# Mutating a minibinder against a Pelagicoccus DUF4174 protein

The target is a DUF4174 domain-containing protein from an unclassified Pelagicoccus; the sequence here may be just one domain of it.

Target sequence: MIHLIFALLSMIFHWQSFGSGSAAGSLESAQWKHRVLAYVVASDTQRDEIERTLESENAELVDRDLLLVNLGEIELETRHSLEMGPEEKKLWREFWDLGLSESRFILIGKDGGTKATQRDNLELEPFFNLIDLMPMRRAELRARDDSSQLK

The binder is a 70-residue miniprotein.

Starting binder sequence: MEKLREELREFLKENPGFKGSPEPLQDPQEMRDPERFVEFMEERGLTKPEDYKEARKIVQELKEEERRKQ

Predicted complex (target, then binder):
């Protein structure tokens, strides 16, 4: 009995009726199709710098299937964003224990798991390097190469 | 489908530490089994999102079966 209850809780309890609130479906709909860079930007002062960083590396973000997800209240102009309602944003902030007063950046893999976090400043190169080590990333590059070698 | 399930069963026998994710945490020592899993999928032409979703589901079912045998 205890093992069964524990297994059920560990497998599904994050996604119960609460995940059935359509809000949780936004990140689930990205699973296996996209990696996610979720973030909170804590101040308008940082907004412009982070926007420039994201824009300057847009091709690299697209190349790795990264979608941008704003979990905070300060809006950024971004090209490849997943829209998320305020209730879902709050759910994920609570899940990652995020306030609105510190900038945070979270890398989520295609399997939906949290892979890395940064605080205060965004540095995309470490996130890109981590992604490039992943077996799925290497397989994506191989598949792209195989497509271009059709005979 | 029964063919994939049996092939995954053999894969898990050969890679008993595999946790079901082709994108592991940052630990490089945890990359070996995920890399073998991705290669397993590629060899079979199963490289689309739905293929990985299905394979992971099967892996979870197989691990649960093995636990119940104990």
């Amino acid at each position: 009995m205890i093992h069964l209850i524990f297994a059920l809780l560990s497998m599904i309890f994050h996604w119960q009726s609460f995940g059935s609130g359509s809000a949780a479906g936004s990140l689930e709909s990205a699973q296996w199709k996209h990696r996610v860079l979720a973030y909170v930007v804590a101040s308008d002062t940082q907004r412009d710098e982070i926007e420039r960083t994201l824009e300057s590396e847009n091709a690299e973000l697209v190349d790795r299937d990264l979608l941008l997800v704003n979990l905070g209240e300060i809006e950024l102009e971004t090209r490849h964003s997943l829209e998320m309602g305020p209730e879902e944003k709050k759910l994920w902030r609570e899940f990652w224990d995020l306030g609105l007063s510190e900038s945070r950046f979270i890398l989520i893999g295609k399997d939906g798991g949290t892979k890395a976090t940064q605080r205060d400043n965004l540095e995309l190169e470490p996130f890109f390097n981590l992604i490039d080590l992943m077996p799925m990333r290497r397989a994506e590059l191989r598949a792209r190469d195989d497509s271009s070698q059709l005979k | 489908m029964e063919k994939l399930r049996e092939e995954l069963r053999e894969f898990l026998k050969e890679n008993p530490g595999f946790k079901g994710s082709p994108e592991p945490l940052q630990d490089p020592q945890e990359m070996r089994d995920p890399e073998r899993f991705v290669e397993f999928m590629e060899e079979r032409g199963l490289t689309k999102p739905e293929d990985y979703k299905e394979a992971r589901k099967i892996v979870q079912e197989l691990k649960e079966e093995e636990r119940r045998k104990q």

The site on the target combines a stretch from Glu28 to Arg35, loop residues Gly109 to Asp111, strand residue Lys115, and a largely helical segment from Leu130 to Arg142. All structures and effects on binding described here come from computation, not experiment. The starting design, our current lead at the outset, cannot be placed reliably on the target.

## Leu25Pro

With Leu25Pro, the binder is predicted to rank alongside the current lead. Proline restricts the backbone of this binder loop, but neither version docks convincingly, so there are no contacts to compare.

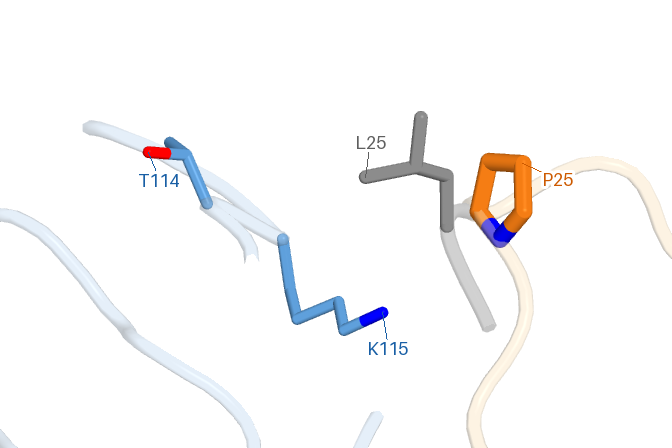
Leu25Pro near target Thr114 and Lys115, with the old side chain in gray, the new one in orange and target residues in blue. Here and below, any dashes link polar atoms that lie close in one sampled model; the text goes by what most predictions agree on, which may be fewer bonds.

## Pro22Arg and Glu23Arg

The Pro22Arg and Glu23Arg mutant is expected to be a looser binder than the current lead. The loop loses a proline and an acid and turns more positive, but without a dependable model of the complex we cannot say which change matters.

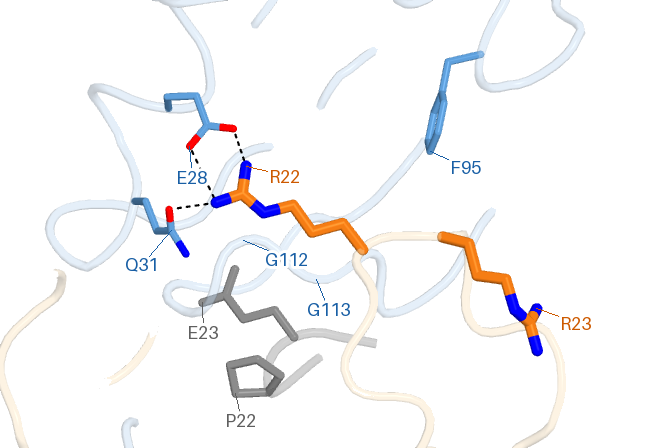
Pro22Arg and Glu23Arg near target Glu28, Gln31 and Phe95, with the old binder laid onto the new pose.

## Pro22Glu

For Pro22Glu, computed binding is essentially unaltered. A flexible acid replaces the rigid ring in the loop, and the binder's placement remains uncertain.

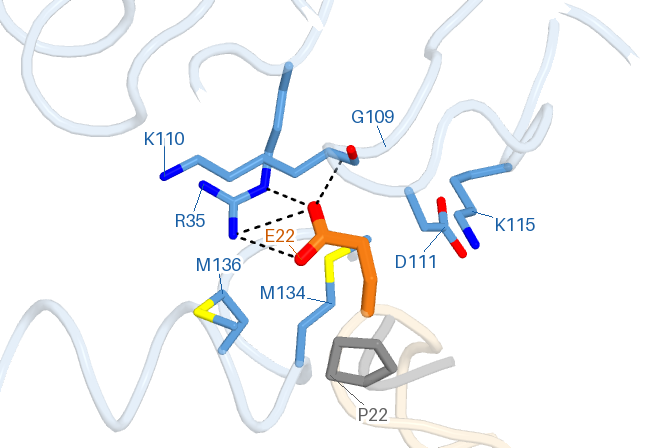
Pro22Glu with target Arg35, Asp111, Lys115 and Met136.

## Glu23Met and Val38Ser

Carrying Glu23Met and Val38Ser, the binder is predicted to underperform the current lead. The loop loses a charge and helix 2 loses a hydrophobic side chain; no trustworthy pose tells us what either costs.

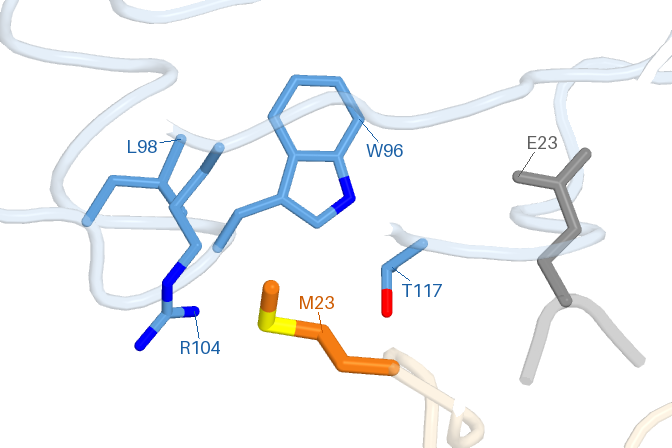
Glu23Met near target Trp96, Leu98 and Arg104, with the old binder laid onto the new pose.

## Ser21Ala and Pro24Leu

If you make Ser21Ala and Pro24Leu, predicted binding goes down. The pair removes a hydroxyl and a backbone restraint from the same loop, though the docking is too uncertain to explain the drop.

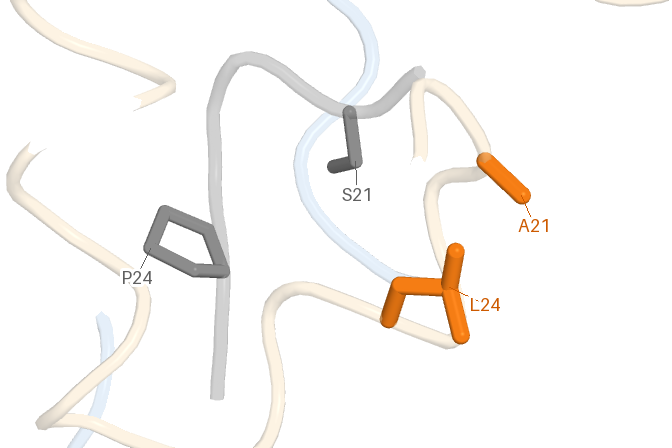
Ser21Ala and Pro24Leu, with the old binder laid onto the new pose and no target residue near enough to draw.

## Glu35Asp

Putting Glu35Asp into the current lead loosens its modelled grip. Aspartate keeps the charge but is shorter and less favorable in a helix. That might matter in helix 2, although no reliable contacts confirm it.

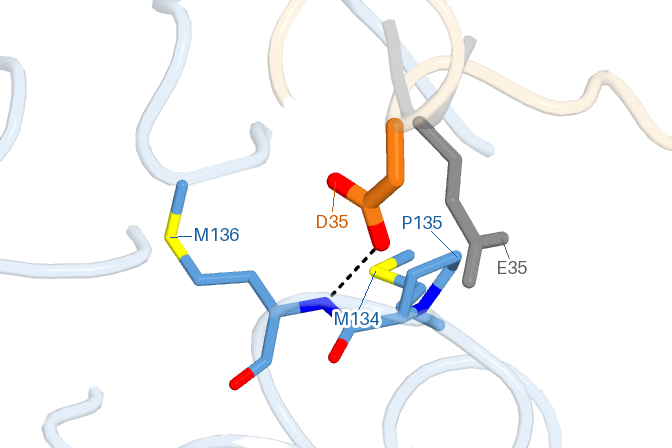
Glu35Asp near target Met134, Pro135 and Met136, with the old binder laid onto the new pose.

## Glu42Ile

With Glu42Ile, the binder is expected to fall below the current lead. An acid on helix 2 becomes a branched hydrophobe, and the complex is still too ill-defined to show why that hurts.

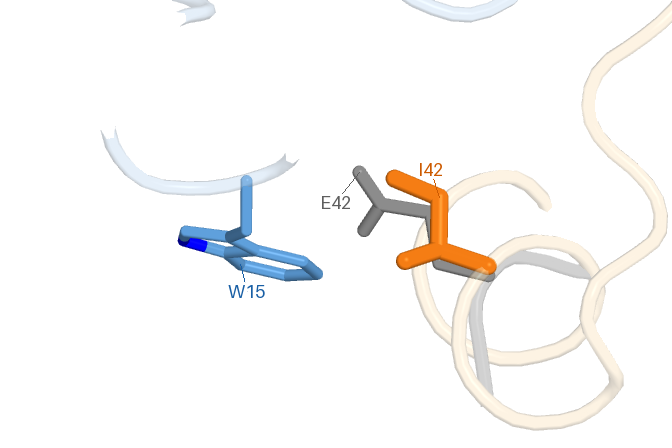
Glu42Ile near target Trp15, with the old binder laid onto the new pose.

## Ser21Arg and Pro34Ser

Ser21Arg with Pro34Ser is predicted to give a looser binder. One adds a long cation to the loop and the other frees the backbone in helix 2; their effects cannot be separated, and no clear binding mode emerges.

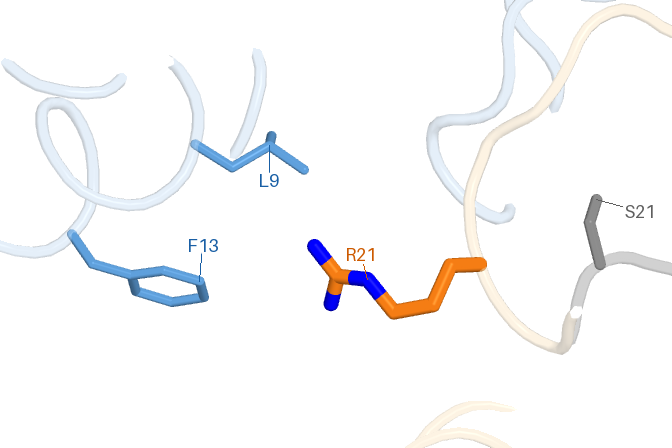
Ser21Arg near target Leu9 and Phe13, with the old binder laid onto the new pose.

## Glu23Tyr

Glu23Tyr is computed to weaken binding. Every mutant so far that replaces this loop glutamate has fared worse, and here the mutation stands alone. That suggests the acid is useful, though we cannot yet see a partner for it.

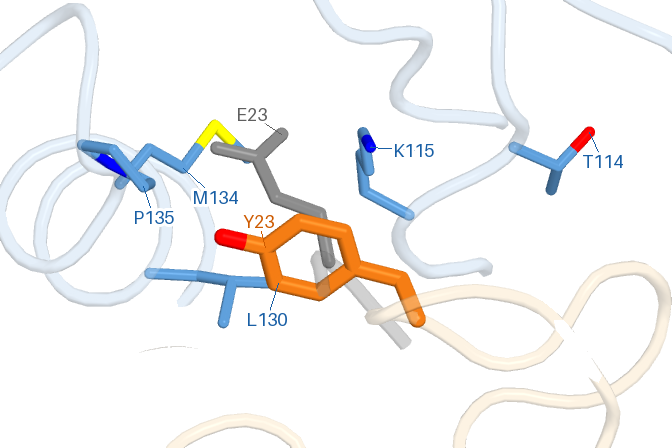
Glu23Tyr near target Lys115, Leu130 and Met134, with the old binder laid onto the new pose.

## Pro34Leu

The Pro34Leu mutant is expected to perform less well than the current lead. It puts a bulkier hydrophobe in helix 2, but the unsettled pose offers no explanation.

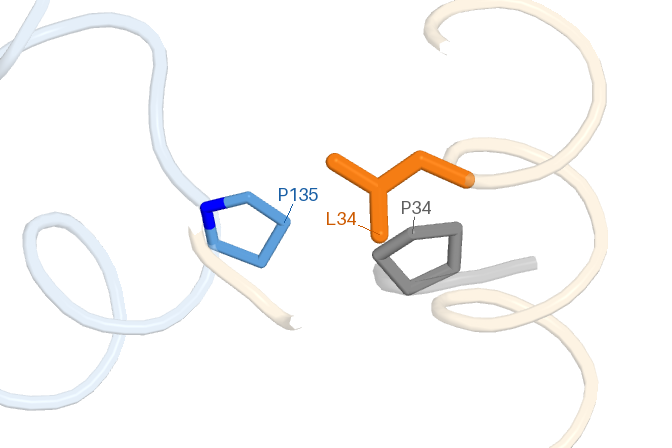
Pro34Leu beside target Pro135.

## Tyr52Arg

Make Tyr52Arg, and predicted binding drops. Helix 3 trades an aromatic ring for a flexible positive side chain, again with no credible interface to inspect.

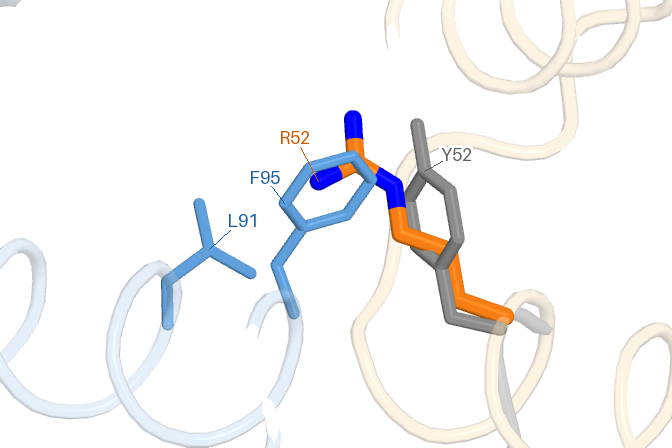
Tyr52Arg near target Leu91 and Phe95, with the old binder laid onto the new pose.

## Glu35Asp and Tyr52Thr

Adding Glu35Asp and Tyr52Thr together slackens the modelled hold on the target. The placement stays doubtful, and since Glu35Asp is unfavorable alone, this says little about threonine. The starting design remains the current lead.

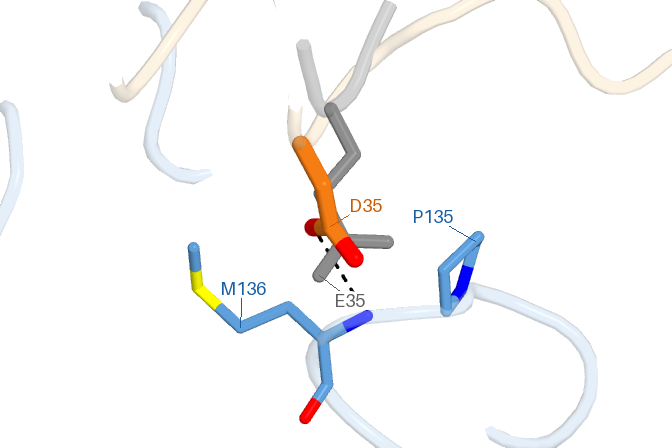
Glu35Asp near target Pro135 and Met136, with the old binder laid onto the new pose.

## Arg56Trp

With Arg56Trp, the binder is predicted to rank far above the current lead. We now have a well-defined complex, in which the new tryptophan on helix 3 rests against target Trp32. An indole offers a broad, rigid surface to another aromatic ring, and I would infer that this pairing anchors the binder in a way the flexible arginine does not.

We can also read the rest of the interface. Binder Pro22 lies against target Trp32 and Met136, binder Glu23 forms a salt bridge with target Arg35, and binder Pro24 and Pro34 both contact target Pro135. This mutant becomes the current lead.

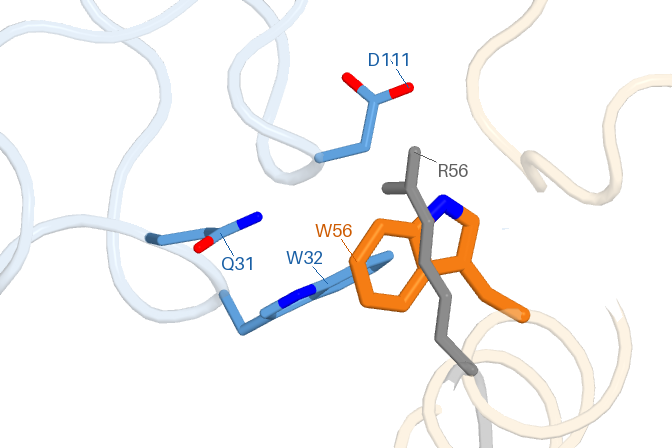
Arg56Trp with target Gln31, Trp32 and Asp111.

## Pro24Ser

The Pro24Ser mutant is predicted to be a looser binder than the current lead. The loop proline sits against target Pro135, whereas serine only grazes that residue and target Lys115 and Met134. The pose moves: binder Glu23 picks up target Gly109 and Asp111, and binder Leu25 reaches target Leu130, but Glu23 stops packing against target Arg35 and binder Pro49 leaves target Met136 and Ala139. Losing the ring plausibly costs both nonpolar contact and loop stiffness.

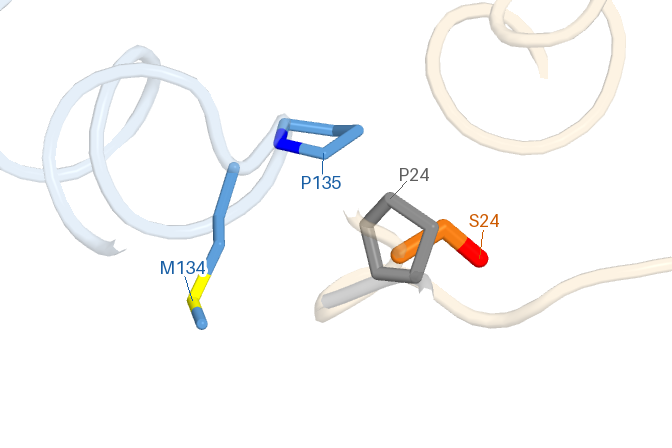
Pro24Ser with target Met134 and Pro135.

## Pro22Lys and Glu23Leu

For Pro22Lys with Glu23Leu, computed binding is far weaker, and the well-defined pose disappears. In the current lead, binder Pro22 nestles against target Trp32 and Met136 and shares a backbone hydrogen bond with the latter. Binder Glu23, besides pairing with target Arg35, hydrogen-bonds to the backbone of target Lys110 and, through its own backbone, to target Lys115.

Leucine cannot reproduce the carboxylate's interactions, and relief from the nearby like charge of target Glu140 evidently does not compensate. That fits the earlier losses at position 23, but the lysine may share the blame.

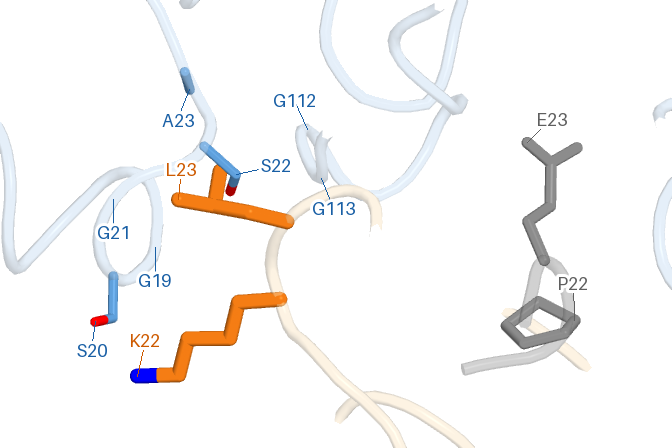
Pro22Lys and Glu23Leu near target Gly19 to Ala23, Gly112 and Gly113, with the mutant laid onto the earlier design's pose.

## Pro24Leu

Pro24Leu is predicted to underperform the current lead by a wide margin. The leucine gives up proline's contact with target Pro135, meets target Leu133 and Met134 instead, and makes a backbone hydrogen bond to target Lys115. As the binder shifts, its Glu23 gains target Gly109 and Asp111 but loses target Met136, while its Leu25 leaves target Lys115.

These exchanges do not obviously account for so large a drop. Since both a small polar residue and a large hydrophobe fail here alone, I suspect proline's control of the loop shape matters.

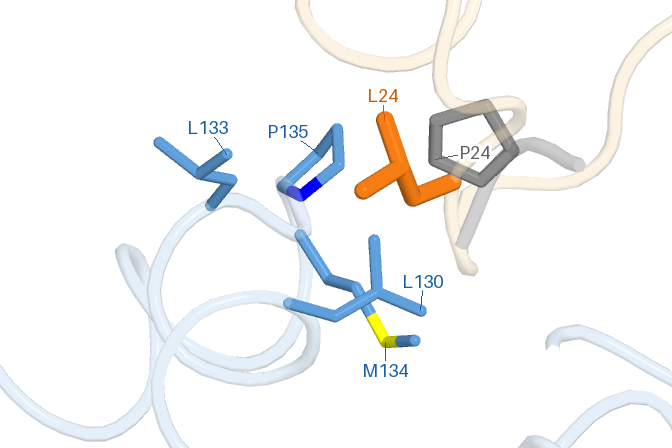
Pro24Leu with target Leu130, Leu133, Met134 and Pro135.

## Pro34Gly

If you make Pro34Gly, predicted binding goes up. Proline at this helix 2 position presses on target Pro135, while glycine hardly reaches it, so the gain probably arises elsewhere. Binder Met31 now meets target Pro135 and binder Val38 meets target Ala139. Binder Pro49 moves from target Met136, Ala139 and Glu140 over to target Trp32.

Removing the side chain may let the helices settle more comfortably. That would fit the loss with bulky leucine here, and with serine in a double mutant, although both were made in the starting design. Pro34Gly joins Arg56Trp in the current lead.

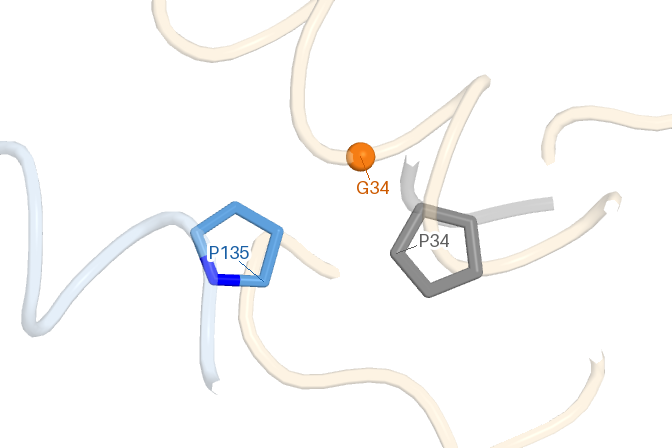
Pro34Gly beside target Pro135.

## Pro24Ser and Leu25Pro

Grafting Pro24Ser and Leu25Pro onto the current lead improves its modelled grip. In effect, the loop proline moves along by one residue. Position 24 exchanges its packing against target Pro135 for glancing contacts, while position 25 leaves target Lys115 and settles on target Leu130 and Met134, a nonpolar patch well suited to a proline ring. Binder Glu23 adds contacts with target Gly109 and Asp111. Some packing is lost, between binder Ser21 and target Asp111, binder Met31 and target Pro135, and binder Val38 and target Ala139.

Alone, Pro24Ser was unfavorable and Leu25Pro neutral, but each was made in an earlier design, so neither can take the credit. Perhaps the new proline restores the stiffness that the serine gives up. Both mutations pass into the current lead.

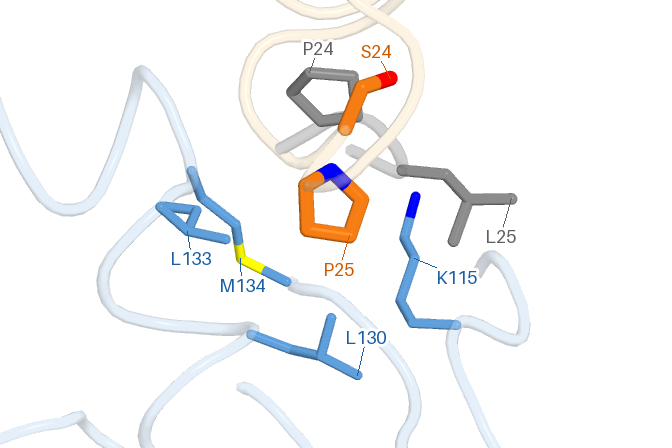
Pro24Ser and Leu25Pro with target Lys115, Leu130, Leu133 and Met134, with the old binder laid onto the new pose.

## Lys53Asp

With Lys53Asp, the binder is expected to rank level with the current lead. Both side chains lie against target Trp32 from helix 3, so this contact seems fairly indifferent to their charge. The current lead keeps its lysine.

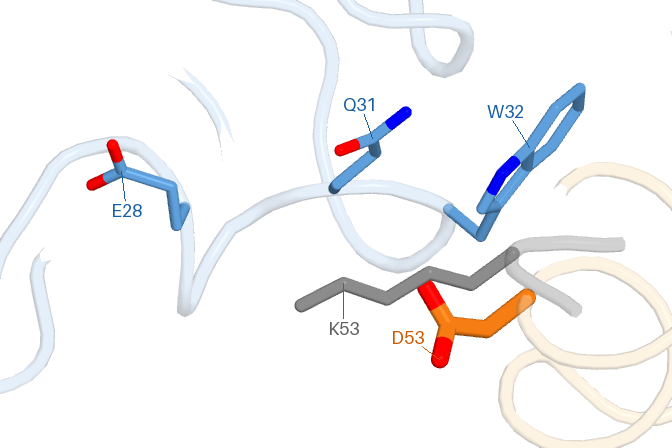
Lys53Asp with target Glu28, Gln31 and Trp32.

## The resulting design and what the target favors

The best design overall carries Pro24Ser, Leu25Pro, Pro34Gly and Arg56Trp. It is predicted to bind far better than the starting design, with a confidently modelled interface.

Final binder sequence: MEKLREELREFLKENPGFKGSPESPQDPQEMRDGERFVEFMEERGLTKPEDYKEAWKIVQELKEEERRKQ

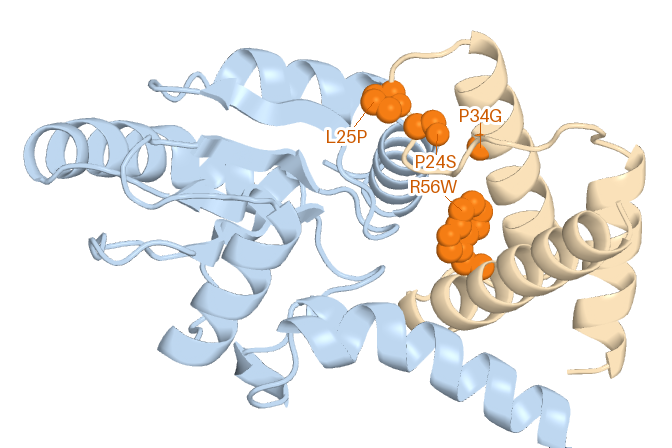
The whole final complex, with the target in pale blue, the binder in pale orange and the side chains that differ from the start as orange spheres.

Above all, the predictions favor covering target Trp32. A tryptophan at binder position 56 gives the one large gain, and binder Pro22, Pro49, Tyr52 and Lys53 surround the same ring. Binder Pro22 and Tyr52 also reach target Met136, while position 53 accepts either charge tried.

In the binder loop, the models favor glutamate at position 23, bridging to target Arg35 and bonding to the backbone of target Lys110, with binder Ser21 hydrogen-bonded to target Asp111. They also favor a proline at 24 or 25, the best arrangement being Ser24 with Pro25 against target Leu130 and Met134.

Along binder helix 2, they favor glycine at 34, with Met31 against target Leu133 and Val38 against target Pro135. Binder Glu35 and Glu42 form salt bridges with target Arg138 and Arg142, respectively, which may be why shortening the first or making the second hydrophobic is unfavorable.

The predictions argue against replacing binder Glu23, removing Pro24 without a proline at 25, adding bulk at 34 or giving up the ring at 52. The evidence on bulk at 34, and on positions 35, 42 and 52, is the most tentative, because it comes from mutants that could not be docked reliably.